The target is a DUF7736 domain-containing protein, possibly a single domain of it.

Target sequence: MNWKMTMEQLTQEQAIAFHDSGAWKQMGIRERAVFQMAQDRLCMPFSEFHKACEEVLGRPVYTHEFGMNRDGLQAELEGKAKAPTLEEILAMLPAEKTVVLMHNGE

Starting nanobody, numbered sequentially along the chain: QVQLVESGGGLVQPGGSLRLSCVDSRSIVSLSSNNWYRQAPGKERELVAALFRLGYALYADSVKGRFTISRDNAKNTVYLQMRDLKPEDTAVYYCNLRLSSTDEELPWGQGTQVTVSS

Modelled complex:
Amino acid sequence: MNWKMTMEQLTQEQAIAFHDSGAWKQMGIRERAVFQMAQDRLCMPFSEFHKACEEVLGRPVYTHEFGMNRDGLQAELEGKAKAPTLEEILAMLPAEKTVVLMHNGE
Amino acid sequence: QVQLVESGGGLVQPGGSLRLSCVDSRSIVSLSSNNWYRQAPGKERELVAALFRLGYALYADSVKGRFTISRDNAKNTVYLQMRDLKPEDTAVYYCNLRLSSTDEELPWGQGTQVTVSS
């Protein structure tokens, strides 16, 4: 993996201003997904970022994919990776085994 | 119908500079995200730089600090200013516009050859 894309990062103040001013609304759907994915700080409502990703990818995107497979989602948005299968998406979830792990003390 | 014309390529020595141009006759540069791709022999086409409609730029790590993407909306032109060119930058460079409102990708042009001789 020797190919990566980078963008100048918004400061905290800039990210808040971008979010609150509604500047993200002037971006097209693909632009919202790609822009937010390239930023460390949330600069639009997460629900709008999530919706934009689903629209671009043409599939449901589970919220745990953003935490567990962000690099994979970014590659998929950029056309460098195929969508994971449902089995692969579910396999990302250590949380489905949390009940088993917590049964002895919880 | 050809809508995008790339130009400005050529043969340069390492360390040299070139400015690529991409002219759009349909006058939609300001309504789209603007992208530069390159393809070297035997490699897949790769995104080099993207300019979002609001003016934010995204760069491949391999060109960050050396390349600058920009546009002139009045001239319907997207630019790629390349500095400190290296032999590994040798490729055919393609411009691509993607309409922000519909996500429609315009047809690719023929590209412009950049050759950096070692």

Every structure and every effect on binding described here is predicted by computation rather than measured.

## Variant 1

Problem: The starting nanobody is the template, the best design so far, on which substitutions are made. What does D103→L in its CDR3 do?

Solution: Predicted affinity falls sharply. Binder D103 lies against target R30 and forms a salt bridge with it, whereas the variant has no reliable bound structure. Leucine is similar in size but nonpolar, so the loss of a polar partner for R30 is a likely cause.

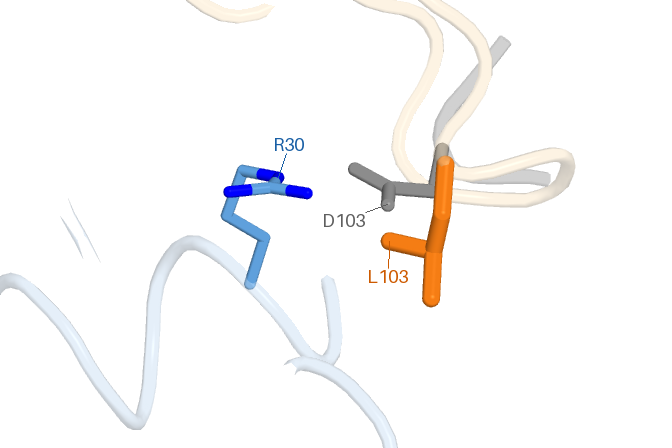
D103→L overlaid on the template's pose, with the old side chain gray, the new one orange and target R30 blue. Throughout, dashed lines are the polar contacts of just the one model drawn; some don't hold up in repeat predictions, and the text doesn't count them.

## Variant 2

Problem: How does the template respond to S100→R in CDR3?

Solution: It becomes far less likely to bind, by the model. Binder S100 hydrogen-bonds to target E31. Arginine could in principle pair with that glutamate, yet the model cannot place the variant with confidence, suggesting that a long side chain fits poorly here.

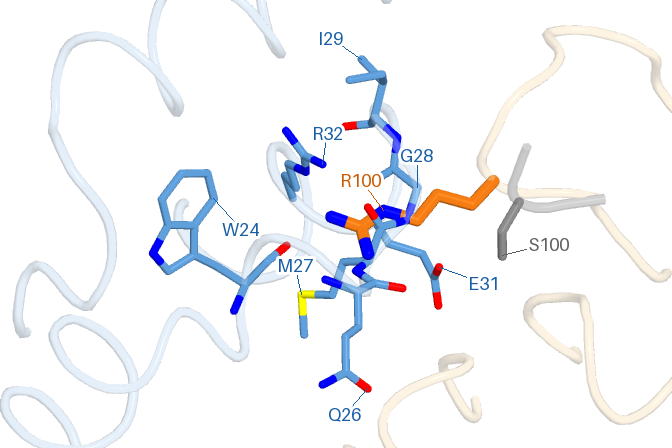
S100→R overlaid on the template's pose, near target Q26, G28 and E31.

## Variant 3

Problem: What follows from R98→L in CDR3?

Solution: Predicted affinity falls steeply. Binder R98 rests against target R30, bringing two positive charges close together. Leucine would remove that repulsion, but no dependable complex emerges, and the contacts do not explain why.

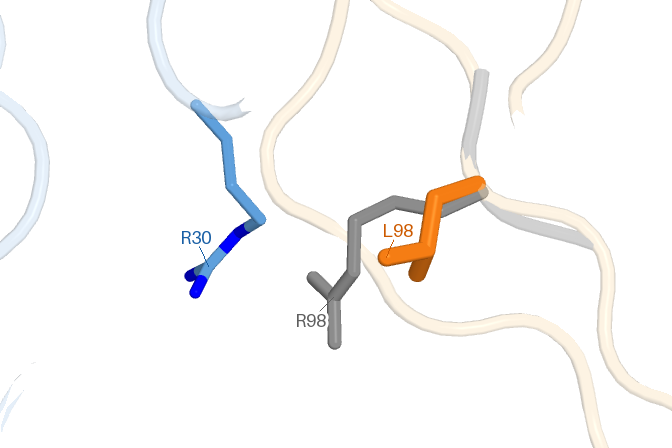
R98→L overlaid on the template's pose, beside target R30.

## Variant 4

Problem: What is the effect of the CDR2 pair F52→W/L54→I?

Solution: By the model, binding is much less likely. Binder F52 nestles among target M7, E31, V34 and F35, while binder L54 touches target Q26 and M27. The variant's placement is uncertain. A larger ring or a shifted branch could each disturb this packing, and the pair does not separate them.

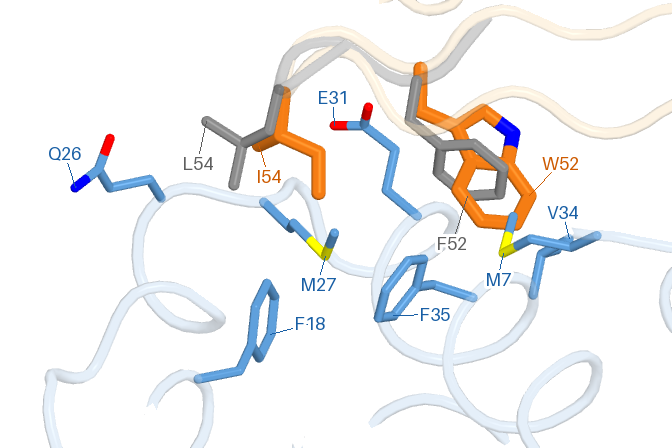
F52→W/L54→I overlaid on the template's pose, among target M7, Q26, M27, E31, V34 and F35.

## Variant 5

Problem: How does F52→Y in CDR2 fare?

Solution: Predicted affinity falls a long way, and no convincing bound arrangement remains. Tyrosine adds only a hydroxyl, but target M7, V34 and F35 make a nonpolar setting for the ring, probably with neither room nor a hydrogen-bond partner for that group.

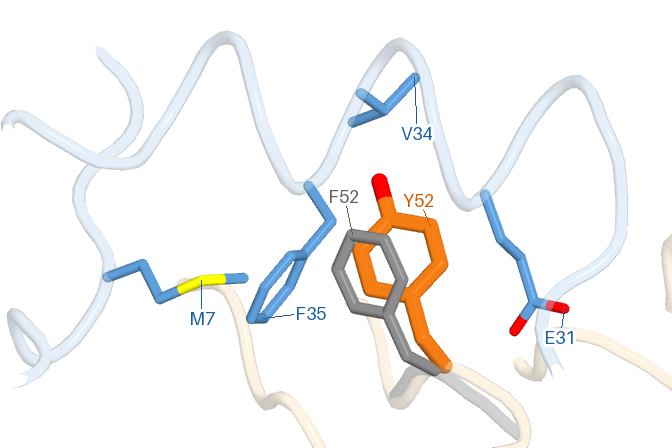
F52→Y overlaid on the template's pose, among target M7, E31, V34 and F35.

## Variant 6

Problem: What happens with D103→W in CDR3?

Solution: The variant is far less likely to bind, by the model, and cannot be positioned reliably. Tryptophan can stack against arginine but cannot reproduce the salt bridge to target R30. As with leucine, nonpolar surface seems a poor replacement for the carboxylate.

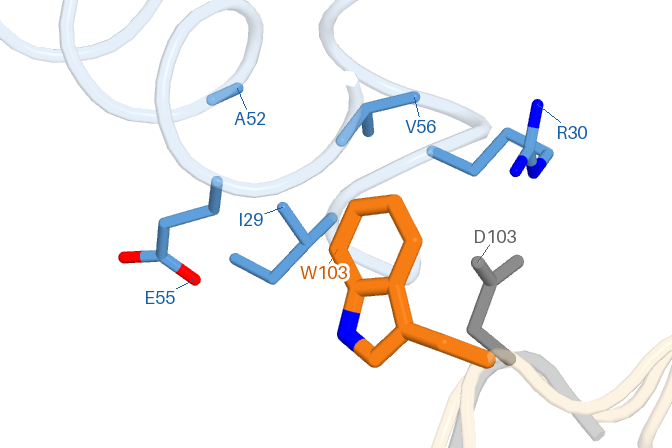
D103→W overlaid on the template's pose, near target I29, R30 and E55.

## Variant 7

Problem: What does S100→H in CDR3 do?

Solution: It brings a large fall in predicted affinity. Histidine can form hydrogen bonds, but no trustworthy structure shows it taking over the serine's bond to target E31. Together with the arginine result, this points to limited space.

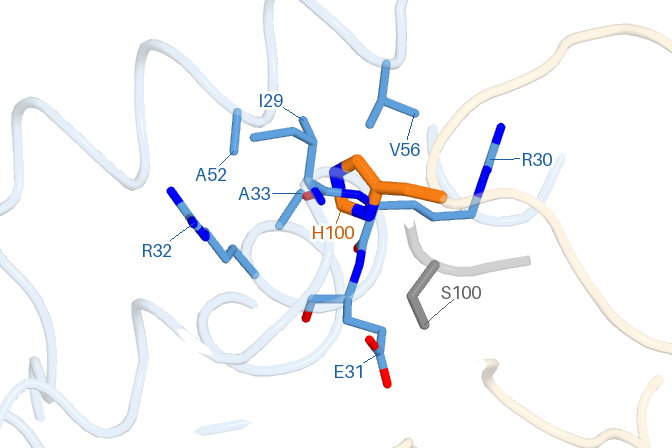
S100→H overlaid on the template's pose, near target I29, R30, E31 and R32.

## Variant 8

Problem: How does R53→Y/S100→R, spanning CDR2 and CDR3, compare with the template?

Solution: Predicted affinity falls far below the template's. Binder R53 hydrogen-bonds to the backbone of target Q26 and, through its own backbone, to target E31, which binder S100 also engages. The variant has no well-defined complex. S100→R is already damaging alone, so the tyrosine cannot be judged.

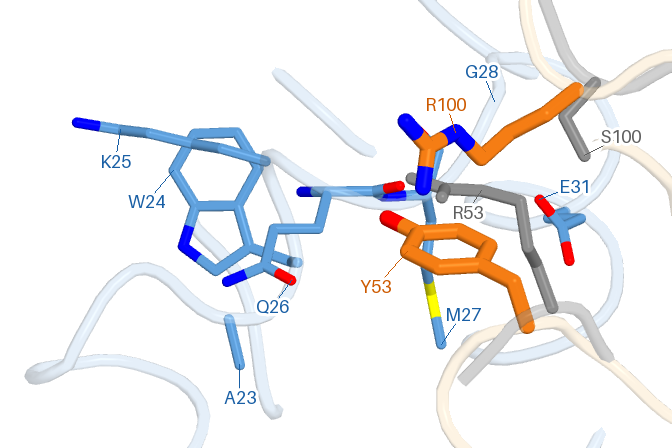
R53→Y/S100→R overlaid on the template's pose, near target Q26, M27, G28 and E31.

## Variant 9

Problem: How does R53→V/R98→V, also spanning CDR2 and CDR3, compare?

Solution: Predicted affinity rises sharply, and this variant becomes the template. Binder V53 gives up the bond to target Q26, keeps the backbone bond to E31 and packs against M27 and E31. Binder V98 has no consistent target contact, so the close pairing of like charges with target R30 is gone.

Other contacts shift too. Binder F52, L54 and Y56 gain contacts with target M27, A23 and M7, respectively, while binder D103 loses its packing and salt bridge with R30. Closer CDR2 packing and reduced repulsion may both help, but neither substitution is isolated, and R98→L shows that removing the charge does not guarantee a gain.

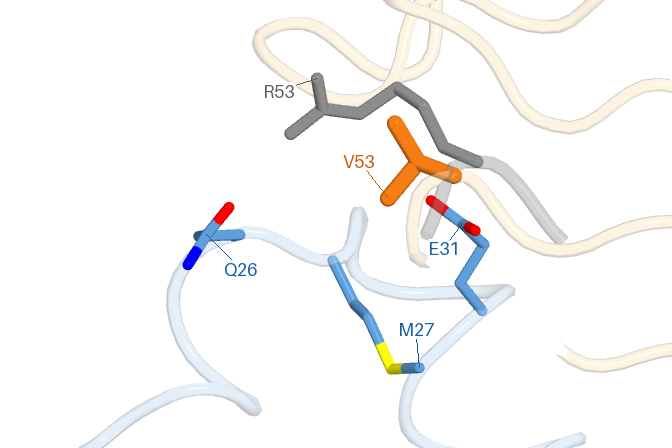
R53→V with target Q26, M27 and E31.

## Variant 10

Problem: With both valines carried forward, what does Y56→F in CDR2 do?

Solution: Predicted affinity falls. Phenylalanine touches the same target residues as the tyrosine (M7, L10, F18 and F35), although binder F52 loses contact with target M27. The hydroxyl may help position the loop, but the contacts reveal no direct role for it.

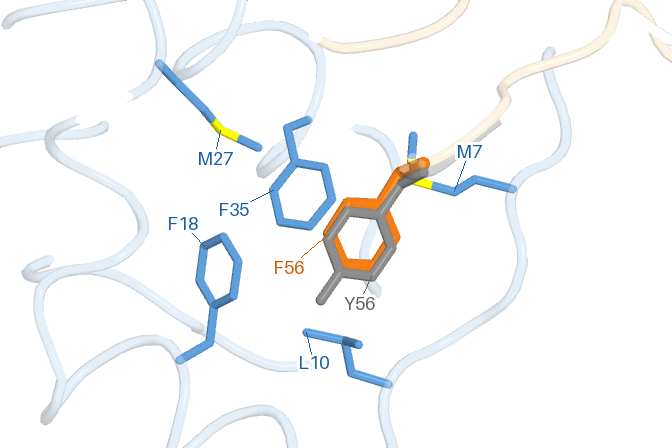
Y56→F with target M7, L10, F18, M27 and F35.

## Variant 11

Problem: What comes of S33→T/Y56→N, in CDR1 and CDR2?

Solution: Binding becomes much less likely, by the model, which settles on no clear complex. In the template, binder S33 touches target E31, and binder Y56 covers a hydrophobic patch. Small, polar asparagine probably covers that patch poorly, though the threonine may contribute to the loss.

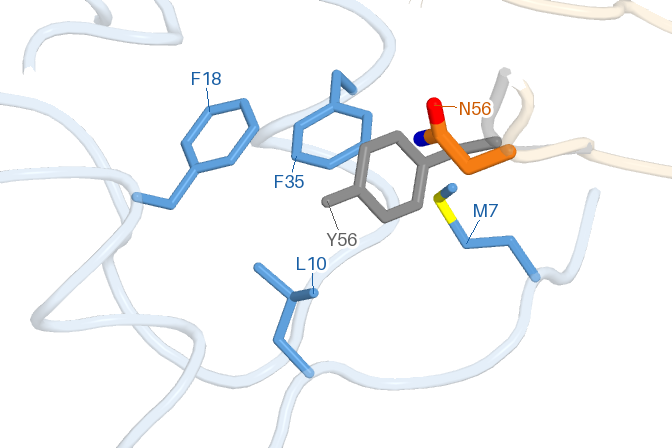
Y56→N overlaid on the template's pose, among target M7, L10, F18 and F35.

## Variant 12

Problem: What is the effect of Y59→H in CDR2?

Solution: Predicted affinity is essentially unchanged, and the template keeps Y59. Both residues make the same backbone-to-backbone hydrogen bond with target T6, which plausibly explains why this exchange of rings is tolerated.

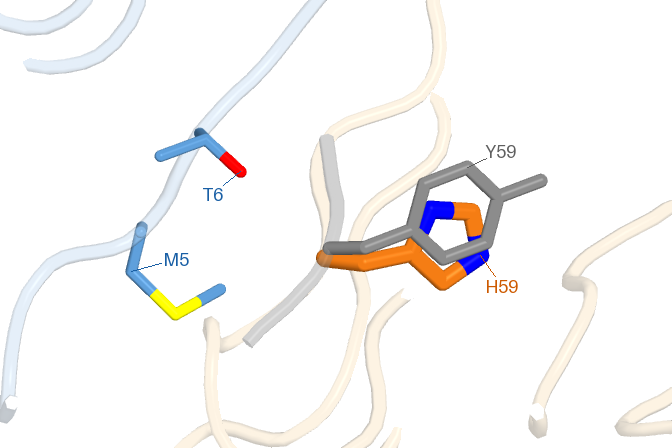
Y59→H with target M5 and T6.

## Variant 13

Problem: How does S33→F/D103→I, in CDR1 and CDR3, fare?

Solution: Predicted affinity falls heavily, leaving the bound position uncertain. In the current template, binder S33 touches target E31, while binder D103 lies against target G28 and I29 and hydrogen-bonds to the backbone of I29 and R30. An isoleucine side chain cannot make those bonds. That fits the other nonpolar replacements of D103, but the phenylalanine's share is unknown.

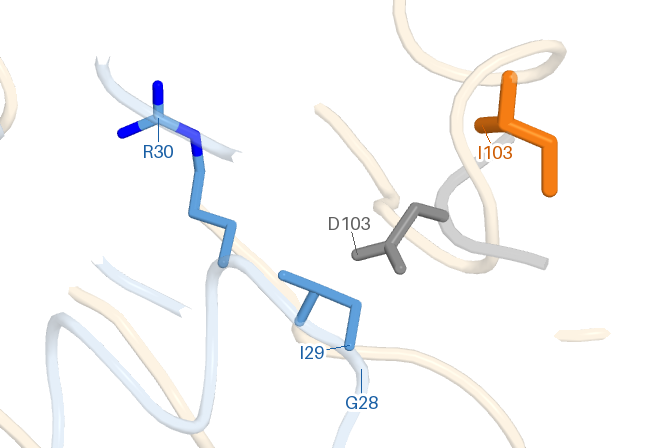
D103→I overlaid on the template's pose, beside target G28, I29 and R30.

## Variant 14

Problem: What follows from Y59→T/S100→T, in CDR2 and CDR3?

Solution: The variant is less likely to bind, by the model. Binder T59 keeps the backbone bond to target T6, but binder T100 loses the hydrogen bond to target E31 and only grazes Q26, G28 and E31. Binder V53 and Y56 also lose contact with target M27 and M7, respectively. The extra methyl at position 100 may displace the hydroxyl, though neither substitution is tested alone.

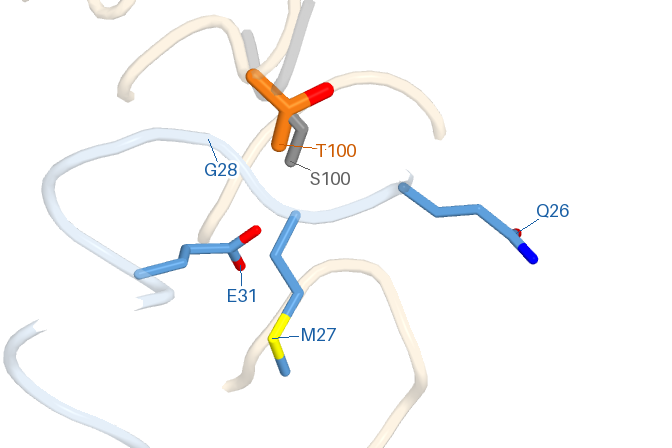
S100→T with target Q26, M27, G28 and E31.

## Variant 15

Problem: What does Y56→V in CDR2 do?

Solution: Predicted affinity falls steeply, with no credible complex to inspect. Valine is hydrophobic but probably too short to span target M7, L10, F18 and F35 as a ring does. The milder loss with phenylalanine supports this reading.

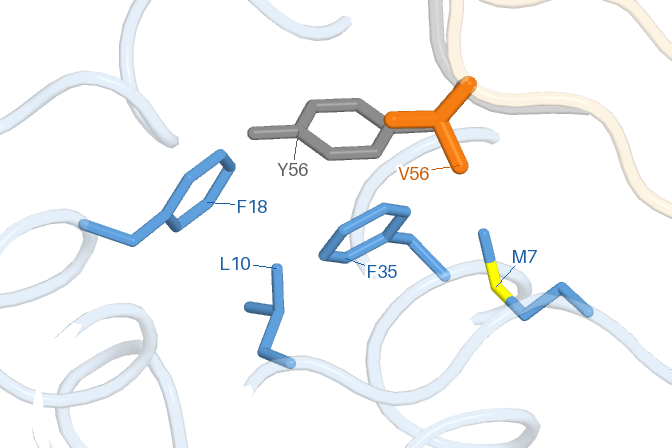
Y56→V overlaid on the template's pose, among target M7, L10, F18 and F35.

## Variant 16

Problem: How does F52→Y behave in the template carrying V53 and V98?

Solution: Binding is again far less likely, by the model. Binder F52 here contacts target M7, M27, E31, V34 and F35, whereas the variant finds no secure placement. The same result in two backgrounds suggests that the site itself disfavors the hydroxyl.

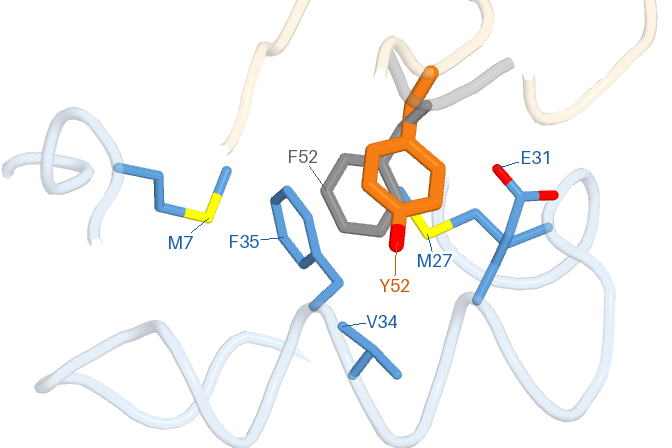
F52→Y overlaid on the template's pose, among target M7, M27, E31, V34 and F35.

## Variant 17

Problem: What happens with S33→Y in CDR1?

Solution: Predicted affinity rises, and the template takes on Y33. Serine touches only target E31, while tyrosine reaches both R30 and E31, and binder E105 gains a salt bridge with R30. The ring probably offers a broad surface for these long side chains, and may hold the arginine where E105 can meet it.

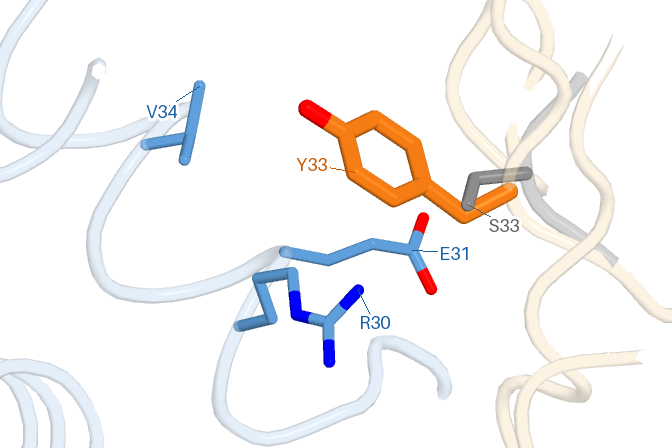
S33→Y with target R30, E31 and V34.

## Variant 18

Problem: With Y33 in place, what does F52→W in CDR2 do?

Solution: Predicted affinity falls sharply. Binder F52 fits against target M7, E31, V34 and F35, but tryptophan yields no reliable bound structure. This time it is the only substitution, which supports the inference that the site is too snug for a larger ring.

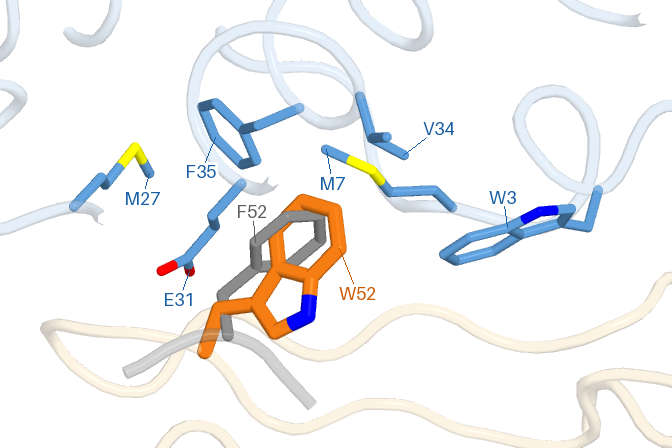
F52→W overlaid on the template's pose, among target M7, E31, V34 and F35.

## The resulting design

The best design overall carries S33→Y/R53→V/R98→V and is far more likely to bind than the starting nanobody, by the model.

Final sequence: QVQLVESGGGLVQPGGSLRLSCVDSRSIVSLSYNNWYRQAPGKERELVAALFVLGYALYADSVKGRFTISRDNAKNTVYLQMRDLKPEDTAVYYCNLVLSSTDEELPWGQGTQVTVSS

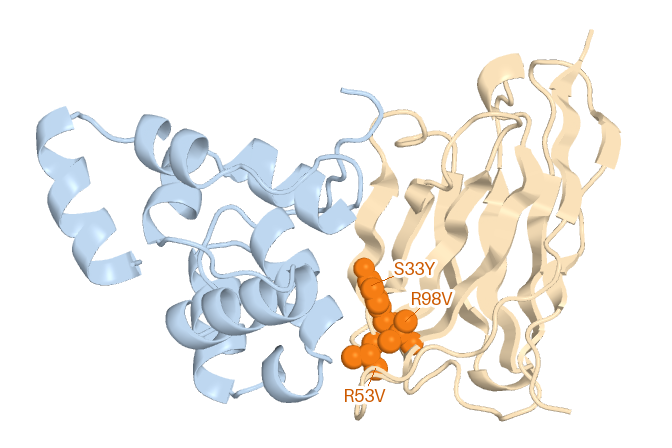
The final complex, with the target pale blue, the binder pale orange and the side chains that differ from the start as orange spheres.

The predictions favor a binder whose CDR2 covers the target's hydrophobic surface, with F52 against target M7, V34 and F35, and Y56 against target M7, L10, F18 and F35. Binder V53, L54 and L58 extend this packing. Binder Y59 and D61 pair through their backbones with target T6 and K4, and histidine serves about equally well at 59.

Around target G28 to E31, the model prefers small polar residues in CDR3: S100 to hydrogen-bond with E31, and D103 to meet the backbone of I29 and R30. It favors tyrosine at binder position 33, with E105 as the charged partner of target R30, and valines at 53 and 98, taken together, over the arginines.

The predictions argue against enlarging binder F52, stripping Y56 of its ring or hydroxyl, adding bulk at position 100 and making position 103 nonpolar.